Researcher: Which surface of the target does the binder cover? The target is a GatB/YqeY domain-containing protein from Agathobacter rectalis, possibly a single domain of it, and the binder is a 78-residue minibinder.

Target sequence: MEKKIRTLIKDSMINKDKVALTTYKSVLENAQKLAKDKKEDVNDSYIITSIKKEIKQLEDLLSYCKDGTDKYAETKRKIDIATSLLPQMTSEDEILDYLTSNKVEKDMGLCMRVLKVKFKDTLDGKMASQVVKKYINS

Starting binder: SLEEELSDIIYAILLISAPVDLAKQFYIEQRKKGNLDKESYKMIVGGLQEVYDKLVDLKSKVKKLSIATIKYEAKVNQ

Predicted structure:
């Protein structure tokens, strides 16, 4: 992910795309800070965390922008750019559909292991736990 | 407007900080390849890192002002 983001930064500078440059650099710089605080190199986990944090901040900012203004459109585009950097994360519906369709035994540990095997890096552990709890109690 | 000027300042900082980071990555790679002695690596990469950290901090401060300006203008223009 880091190499892809560095390429996108370089392309944004070449294309003079201010909105894209600002978004990609915010993601990379936040990831670099998170890694530095842990005395580690930047990795995909820090980048994903940085992307999610950037989206949350931009969504908060969007709530202060009037629809139809240039600032609203710019902020919305930043959200779209940051979202496009995320790996395709597994949705709650996909998790529930997989558990239901495969009739996975209603045990917390087994469900979590099955989901981790199936979805791997695209699985949000907290979301998966919440969906599994709902599935077990259904 | 103040928000537009702060946005331009952020962009100018990023136009400087991005090449500094690219240069740092280049010399890190040269060290890995054995093309750069340890003394030169420490001086060059250390210097680039110090400049980069200051630029990132400056950008962070300007970004905070930019966000505050947007929120203030939203209140005034409600």
């Amino acid at each position: 992910m880091e190499k892809k983001i560095r390429t996108l930064i370089k392309d944004s500078m070449i294309n003079k795309d201010k909105v894209a440059l600002t978004t990609y650099k915010s993601v990379l710089e936040n990831a670099q800070k998170l890694a530095k605080d842990k005395k580690e190199d930047v990795n995909d986990s820090y980048i994903i965390t940085s992307i999610k944090k950037e989206i949350k901040q931009l969504e908060d900012l969007l709530s202060y922008c009037k629809d139809g203004t240039d600032k609203y459109a710019e902020t919305k585009r930043k959200i779209d750019i940051a979202t496009s950097l995320l790996p395709q994360m597994t949705s709650e519906d996909e998790i529930l559909d997989y558990l239901t369709s495969n009739k996975v035994e209603k045990d917390m540990g087994l469900c979590m292991r099955v989901l981790k095997v199936k979805f791997k890096d695209t699985l949000d552990g907290k979301m998966a736990s919440q969906v599994v709890k709902k599935y077990i109690n259904s | 407007s103040l928000e537009e000027e702060l946005s331009d300042i952020i962009y100018a900082i990023l136009l400087i900080s991005a090449p500094v980071d690219l240069a740092k990555q280049f010399y890190i790679e040269q060290r890995k390849k054995g093309n750069l002695d340890k003394e030169s690596y420490k001086m060059i990469v250390g210097g680039l890192q110090e400049v980069y950290d200051k630029l990132v901090d400056l950008k962070s401060k300007v970004k905070k002002l930019s966000i505050a300006t947007i929120k203030y203008e939203a209140k005034v223009n409600q």

Modeller: A mostly helical face, rich in charged side chains. The binder's first helix lies across target Arg6, Met13, Lys18, Leu21 and Lys25, while its second runs past target Glu29, Gln32, Asp60 and Tyr64. All structures and binding effects here are computed predictions rather than measurements.

Researcher: With the starting binder as the current lead, would switching to p.Ala74Glu improve predicted binding?

Modeller: No, it is a predicted setback. Ala74, on the second helix, rests against target Tyr64. Glutamate keeps that contact but gains no partner for its charge, which may make it a poorer neighbour for the ring.

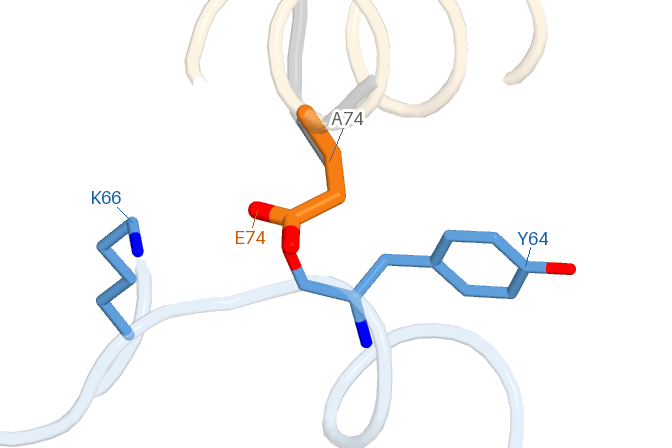
The p.Ala74Glu substitution beside target Tyr64 and Lys66, with the old side chain gray, the new one orange and target residues blue. The close-ups each come from a single predicted structure, whose polar contacts are dashed; the text goes by what most predictions agree on, which may be fewer bonds.

Researcher: Does p.Ser17Trp bring stronger predicted binding than the current lead?

Modeller: No, modelled binding weakens. Ser17, on the first helix, only grazes target Lys25 and Glu29. Tryptophan settles against Lys25, but binder Leu15 and Pro19 lose target Met13, and binder Asp21 loses its hydrogen bond to target Gln32. The bulky ring seems to unseat its neighbours.

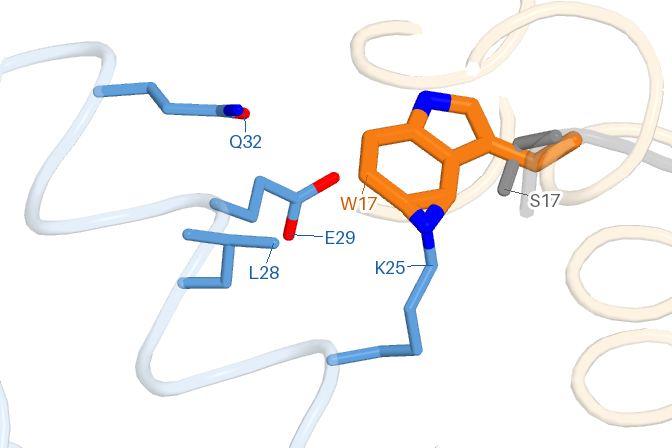
The p.Ser17Trp substitution with target Lys25, Leu28, Glu29 and Gln32.

Researcher: Would p.Lys71Asp be a gain or a loss?

Modeller: A large predicted loss. The binder's Lys71, on the second helix, forms a salt bridge with target Asp60 and lies against target Tyr64. With aspartate, the binder cannot be placed reliably. Putting a short acid opposite another acid plausibly turns attraction into repulsion.

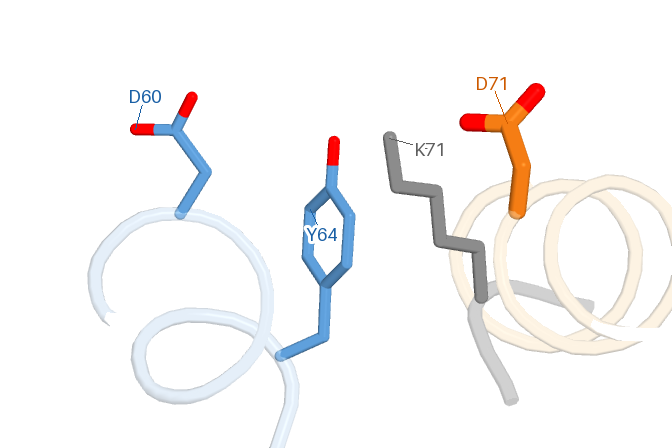
The p.Lys71Asp substitution with target Asp60 and Tyr64.

Researcher: Should p.Leu22Phe be avoided?

Modeller: No, it greatly boosts predicted binding and joins the current lead. Leu22, on the first helix, has no lasting contact with the target, whereas phenylalanine reaches target Arg6, Ile9 and Lys10. Its ring probably covers the isoleucine and the carbon stems of the basic residues, outweighing the lost hydrogen bond between binder Asp21 and target Gln32.

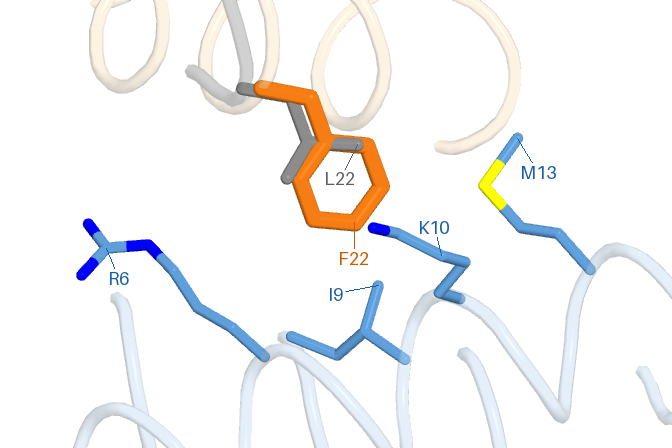
The p.Leu22Phe substitution with target Arg6, Ile9, Lys10 and Met13.

Researcher: Would replacing the current lead with its p.Asp21Ala variant be an improvement?

Modeller: No, a major setback is predicted. Asp21 forms a salt bridge with target Arg6, while alanine makes no stable contact. Binder Phe22 also loses target Ile9, binder Gln25 loses Arg6, and binder Tyr52 loses its hydrogen bond to target Lys25. The bridge appears to anchor this whole region.

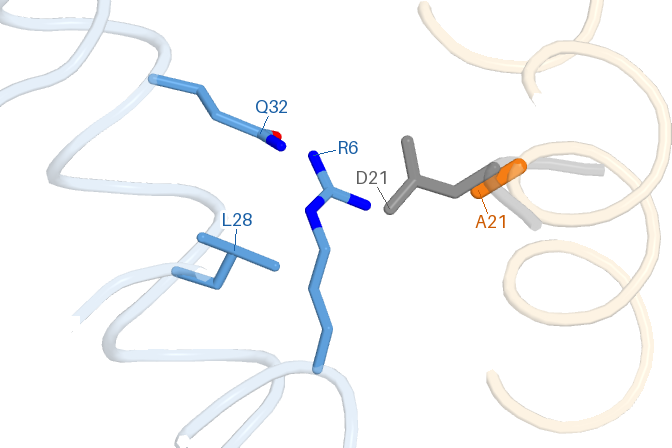
The p.Asp21Ala substitution with target Arg6, Leu28 and Gln32.

Researcher: Does p.Ser7Asp strengthen binding?

Modeller: No, predicted binding roughly matches the current lead's. Early in the first helix, Ser7's hydrogen bond to target Lys18 gives way to a salt bridge with target Lys71. However, the aspartate sits near the negative target Glu74, and binder Lys63 loses its hydrogen bond to target Gln57, so the effects may cancel.

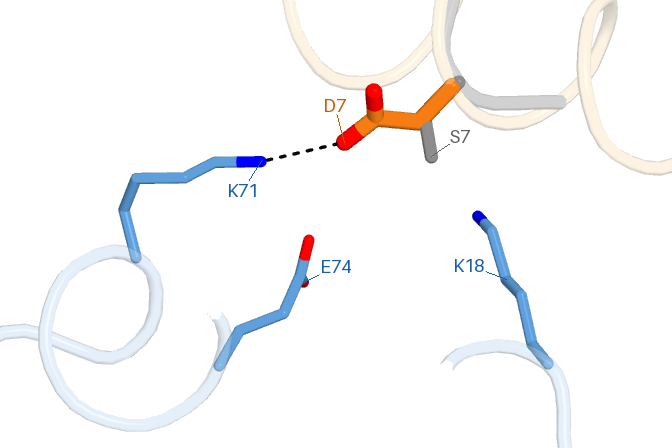
The p.Ser7Asp substitution with target Lys18, Lys71 and Glu74.

Researcher: Is p.Tyr11Asp a gain or a loss?

Modeller: A predicted loss. Tyr11, on the first helix, lies against target Lys18 and Leu21. With aspartate the binder shifts, and the new residue touches target Thr22 and bridges to target Lys71 and Lys78, close to the like-charged Glu74. Binder Glu3 and Glu4 find new packing, but Glu3 loses its bridge to target Lys71, and binder Ser7 and Asp8 release target Lys18. The ring probably helps hold the helix in position.

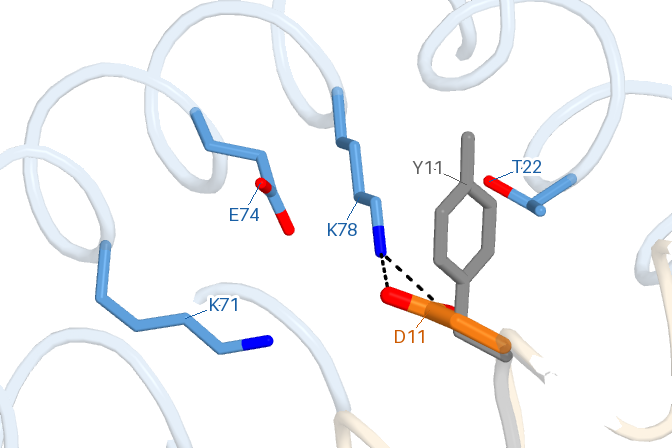
The p.Tyr11Asp substitution, with the old binder laid onto the new pose, beside target Thr22, Lys71, Glu74 and Lys78.

Researcher: Is p.Val56His one to avoid?

Modeller: Not necessarily; it is predicted to be neutral. Val56, on the second helix, touches target Glu29. Histidine keeps that contact and adds a hydrogen bond to it, and binder Ser17 gains one to target Lys25. Such bonds may do little more than replace bonds to water.

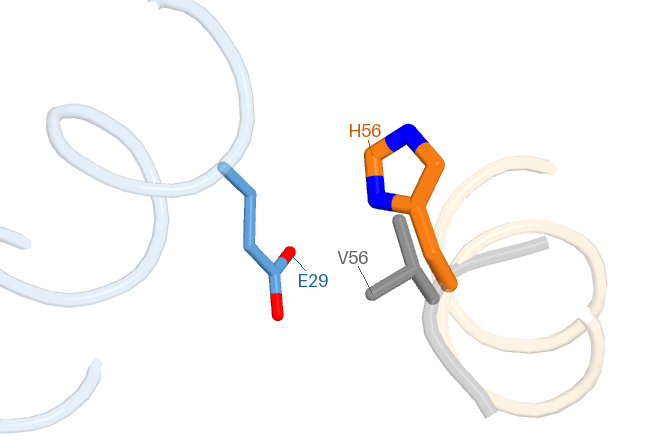
The p.Val56His substitution with target Glu29.

Researcher: Would p.Leu14Ile improve on the current lead?

Modeller: No, it is a lateral change in the predictions. Both isomers sit on the first helix against target Leu21, Thr22 and Lys25. Lys25 trades a hydrogen bond from binder Tyr52 for one from binder Ser17, with small packing gains nearby. The site seems to accept either shape.

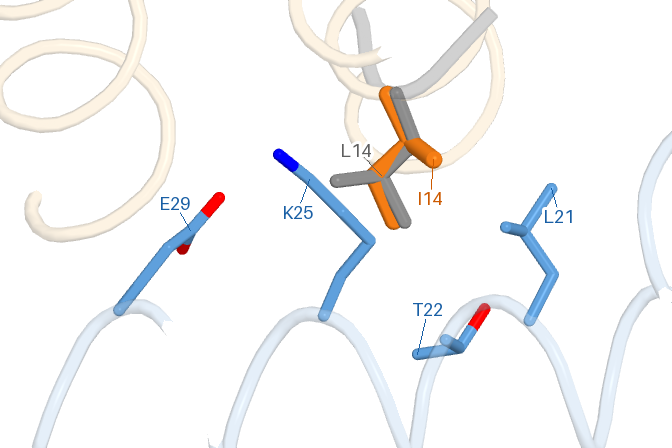
The p.Leu14Ile substitution with target Leu21, Thr22, Lys25 and Glu29.

Researcher: Does p.Val56Leu give stronger binding?

Modeller: No, predicted binding weakens. Leucine touches target Glu29 just as valine does. Binder Ala18 gains contact with target Lys25, while binder Lys63 loses its bond to target Gln57. Since histidine is tolerated, size alone is an unlikely cause; perhaps extra bulk beside the acid needs a polar group to compensate.

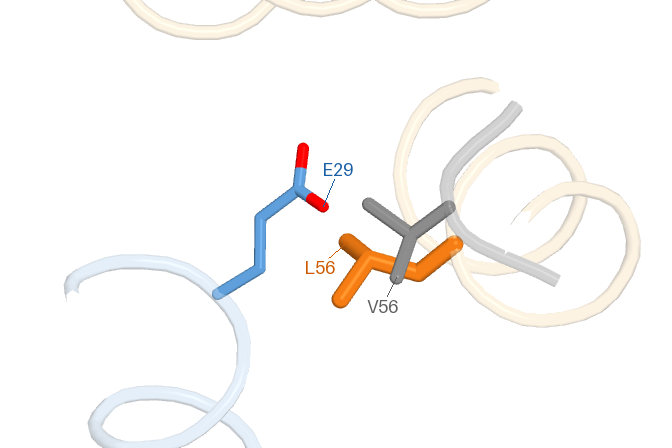
The p.Val56Leu substitution with target Glu29.

Researcher: Would p.Asp8Glu be a gain or a loss?

Modeller: Neither, by prediction. Both acids form a salt bridge from the first helix to target Lys18, whose flexible side chain can presumably accommodate either length.

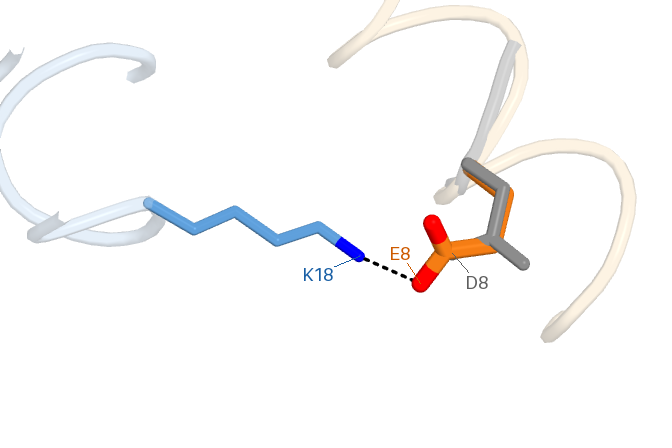
The p.Asp8Glu substitution with target Lys18.

Researcher: Should we steer clear of p.Ser66Tyr?

Modeller: No, it boosts predicted binding, and the current lead now carries it alongside Phe22. Ser66, on the second helix, makes no persistent contact with the target. Tyrosine forms a hydrogen bond with target Lys71, so its longer reach is a likely reason for the gain.

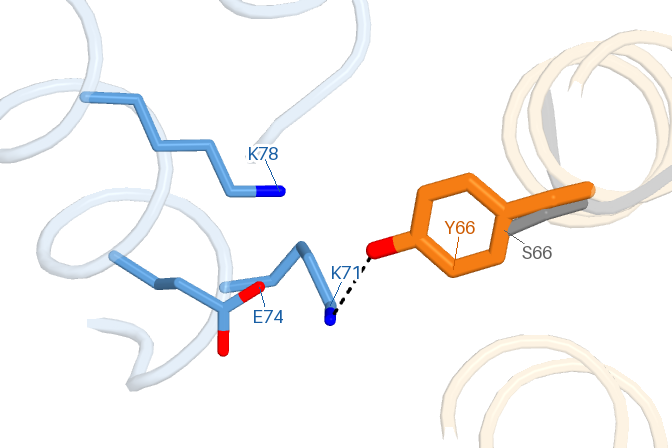
The p.Ser66Tyr substitution with target Lys71, Glu74 and Lys78.

Researcher: Would swapping in p.Leu36Ile be an improvement?

Modeller: No, predicted binding stays about level. This position is in a binder loop, where neither side chain engages the target.

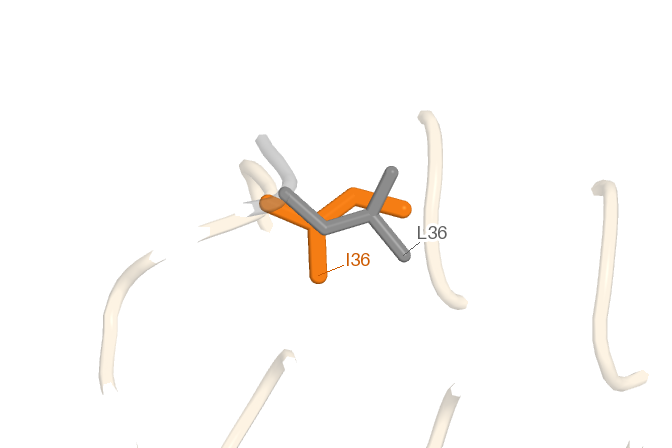
The p.Leu36Ile substitution, with no target residue close enough to be drawn.

Researcher: Does p.Leu14Asp bind more strongly than the current lead?

Modeller: Yes, stronger binding is predicted, and the substitution is carried forward. Aspartate keeps leucine's contacts with target Leu21, Thr22 and Lys25, although it lies near the negative target Glu29. Binder Leu15 gains target Leu21 and binder Ser17 bonds to Lys25, while hydrogen bonds from binder Tyr52 to Lys25 and binder Lys59 to target Ser26 disappear. The contacts don't clearly explain the gain, especially as the Ser17 bond also appears in neutral variants.

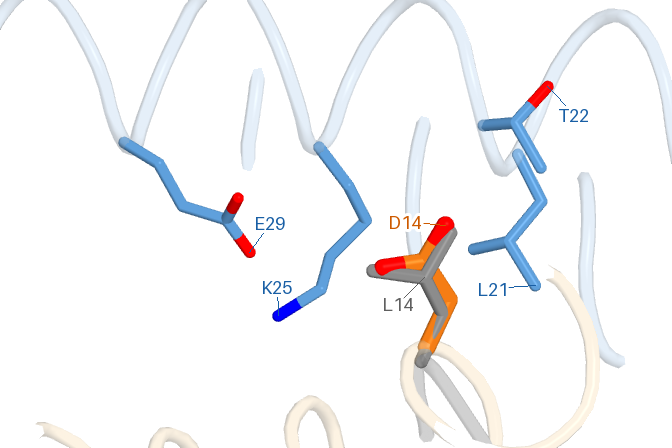
The p.Leu14Asp substitution with target Leu21, Thr22, Lys25 and Glu29.

Researcher: And is p.Ala18Asp a gain or a loss?

Modeller: A loss, in the model. Ala18, on the first helix, nestles against target Met13 and Lys25. Aspartate adds contact with target Ile9 and a salt bridge to Lys25, and binder Asp21 regains its bond to target Gln32. Yet binder Pro19 loses Met13 and binder Phe22 loses Ile9, suggesting that the charge intrudes on a hydrophobic patch.

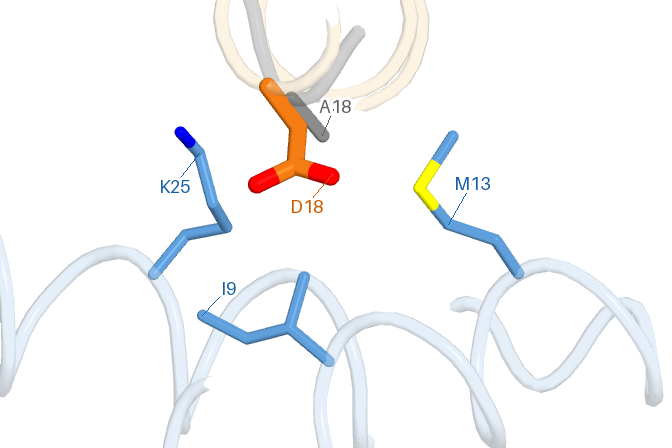
The p.Ala18Asp substitution with target Ile9, Met13 and Lys25.

Researcher: Should p.Asp21Thr be avoided?

Modeller: Yes, predicted binding drops. Threonine only brushes target Arg6, and the salt bridge is gone. As with alanine, binder Phe22 loses target Ile9 and binder Gln25 loses Arg6; binder Tyr52 also stops packing against target Gln32. A hydroxyl apparently cannot replace the charge.

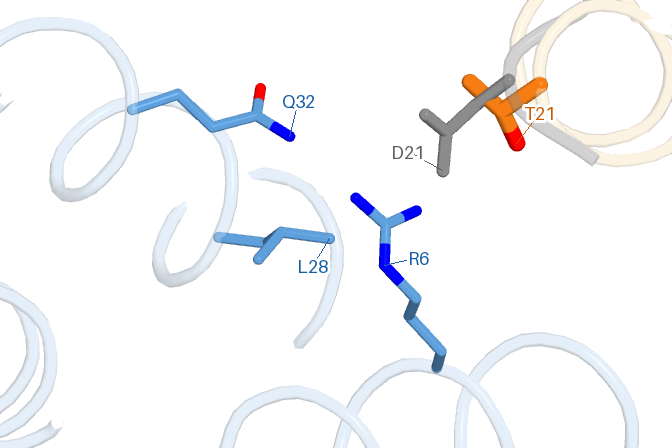
The p.Asp21Thr substitution with target Arg6, Leu28 and Gln32.

Researcher: Which design comes out best overall?

Modeller: The one combining p.Leu22Phe, p.Ser66Tyr and p.Leu14Asp. It is predicted to bind far better than the start, with a confidently modelled interface. Tyr66's hydrogen bond does not persist in that model, so the reason for its benefit remains uncertain.

Final binder: SLEEELSDIIYAIDLISAPVDFAKQFYIEQRKKGNLDKESYKMIVGGLQEVYDKLVDLKSKVKKLYIATIKYEAKVNQ

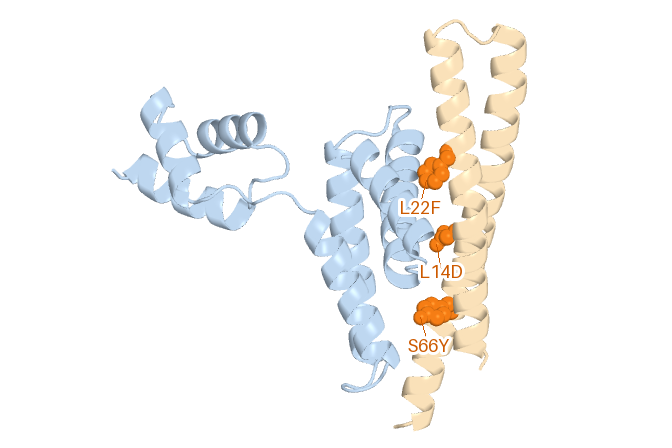
The whole final complex, with the target pale blue, the binder pale orange and side chains that differ from the start as orange spheres.

Researcher: What does this target want from a binder?

Modeller: On the first helix, the predictions favor an acid at position 21 for target Arg6, an aromatic ring at 22 over target Ile9 and Lys10, and a small residue at 18 against target Met13. They also favor keeping Tyr11 against target Lys18 and Leu21, and prefer aspartate to leucine at 14, while either acid serves at 8. On the second helix, they favor lysine at 71 for target Asp60 and Tyr64, tyrosine at 66, and valine or histidine at 56.

They disfavor tryptophan at binder position 17, leucine at 56, losing the charge at 21, and acids at 11, 18, 71 or 74. On this charged surface, a new salt bridge is not expected to help if it costs the packing around it.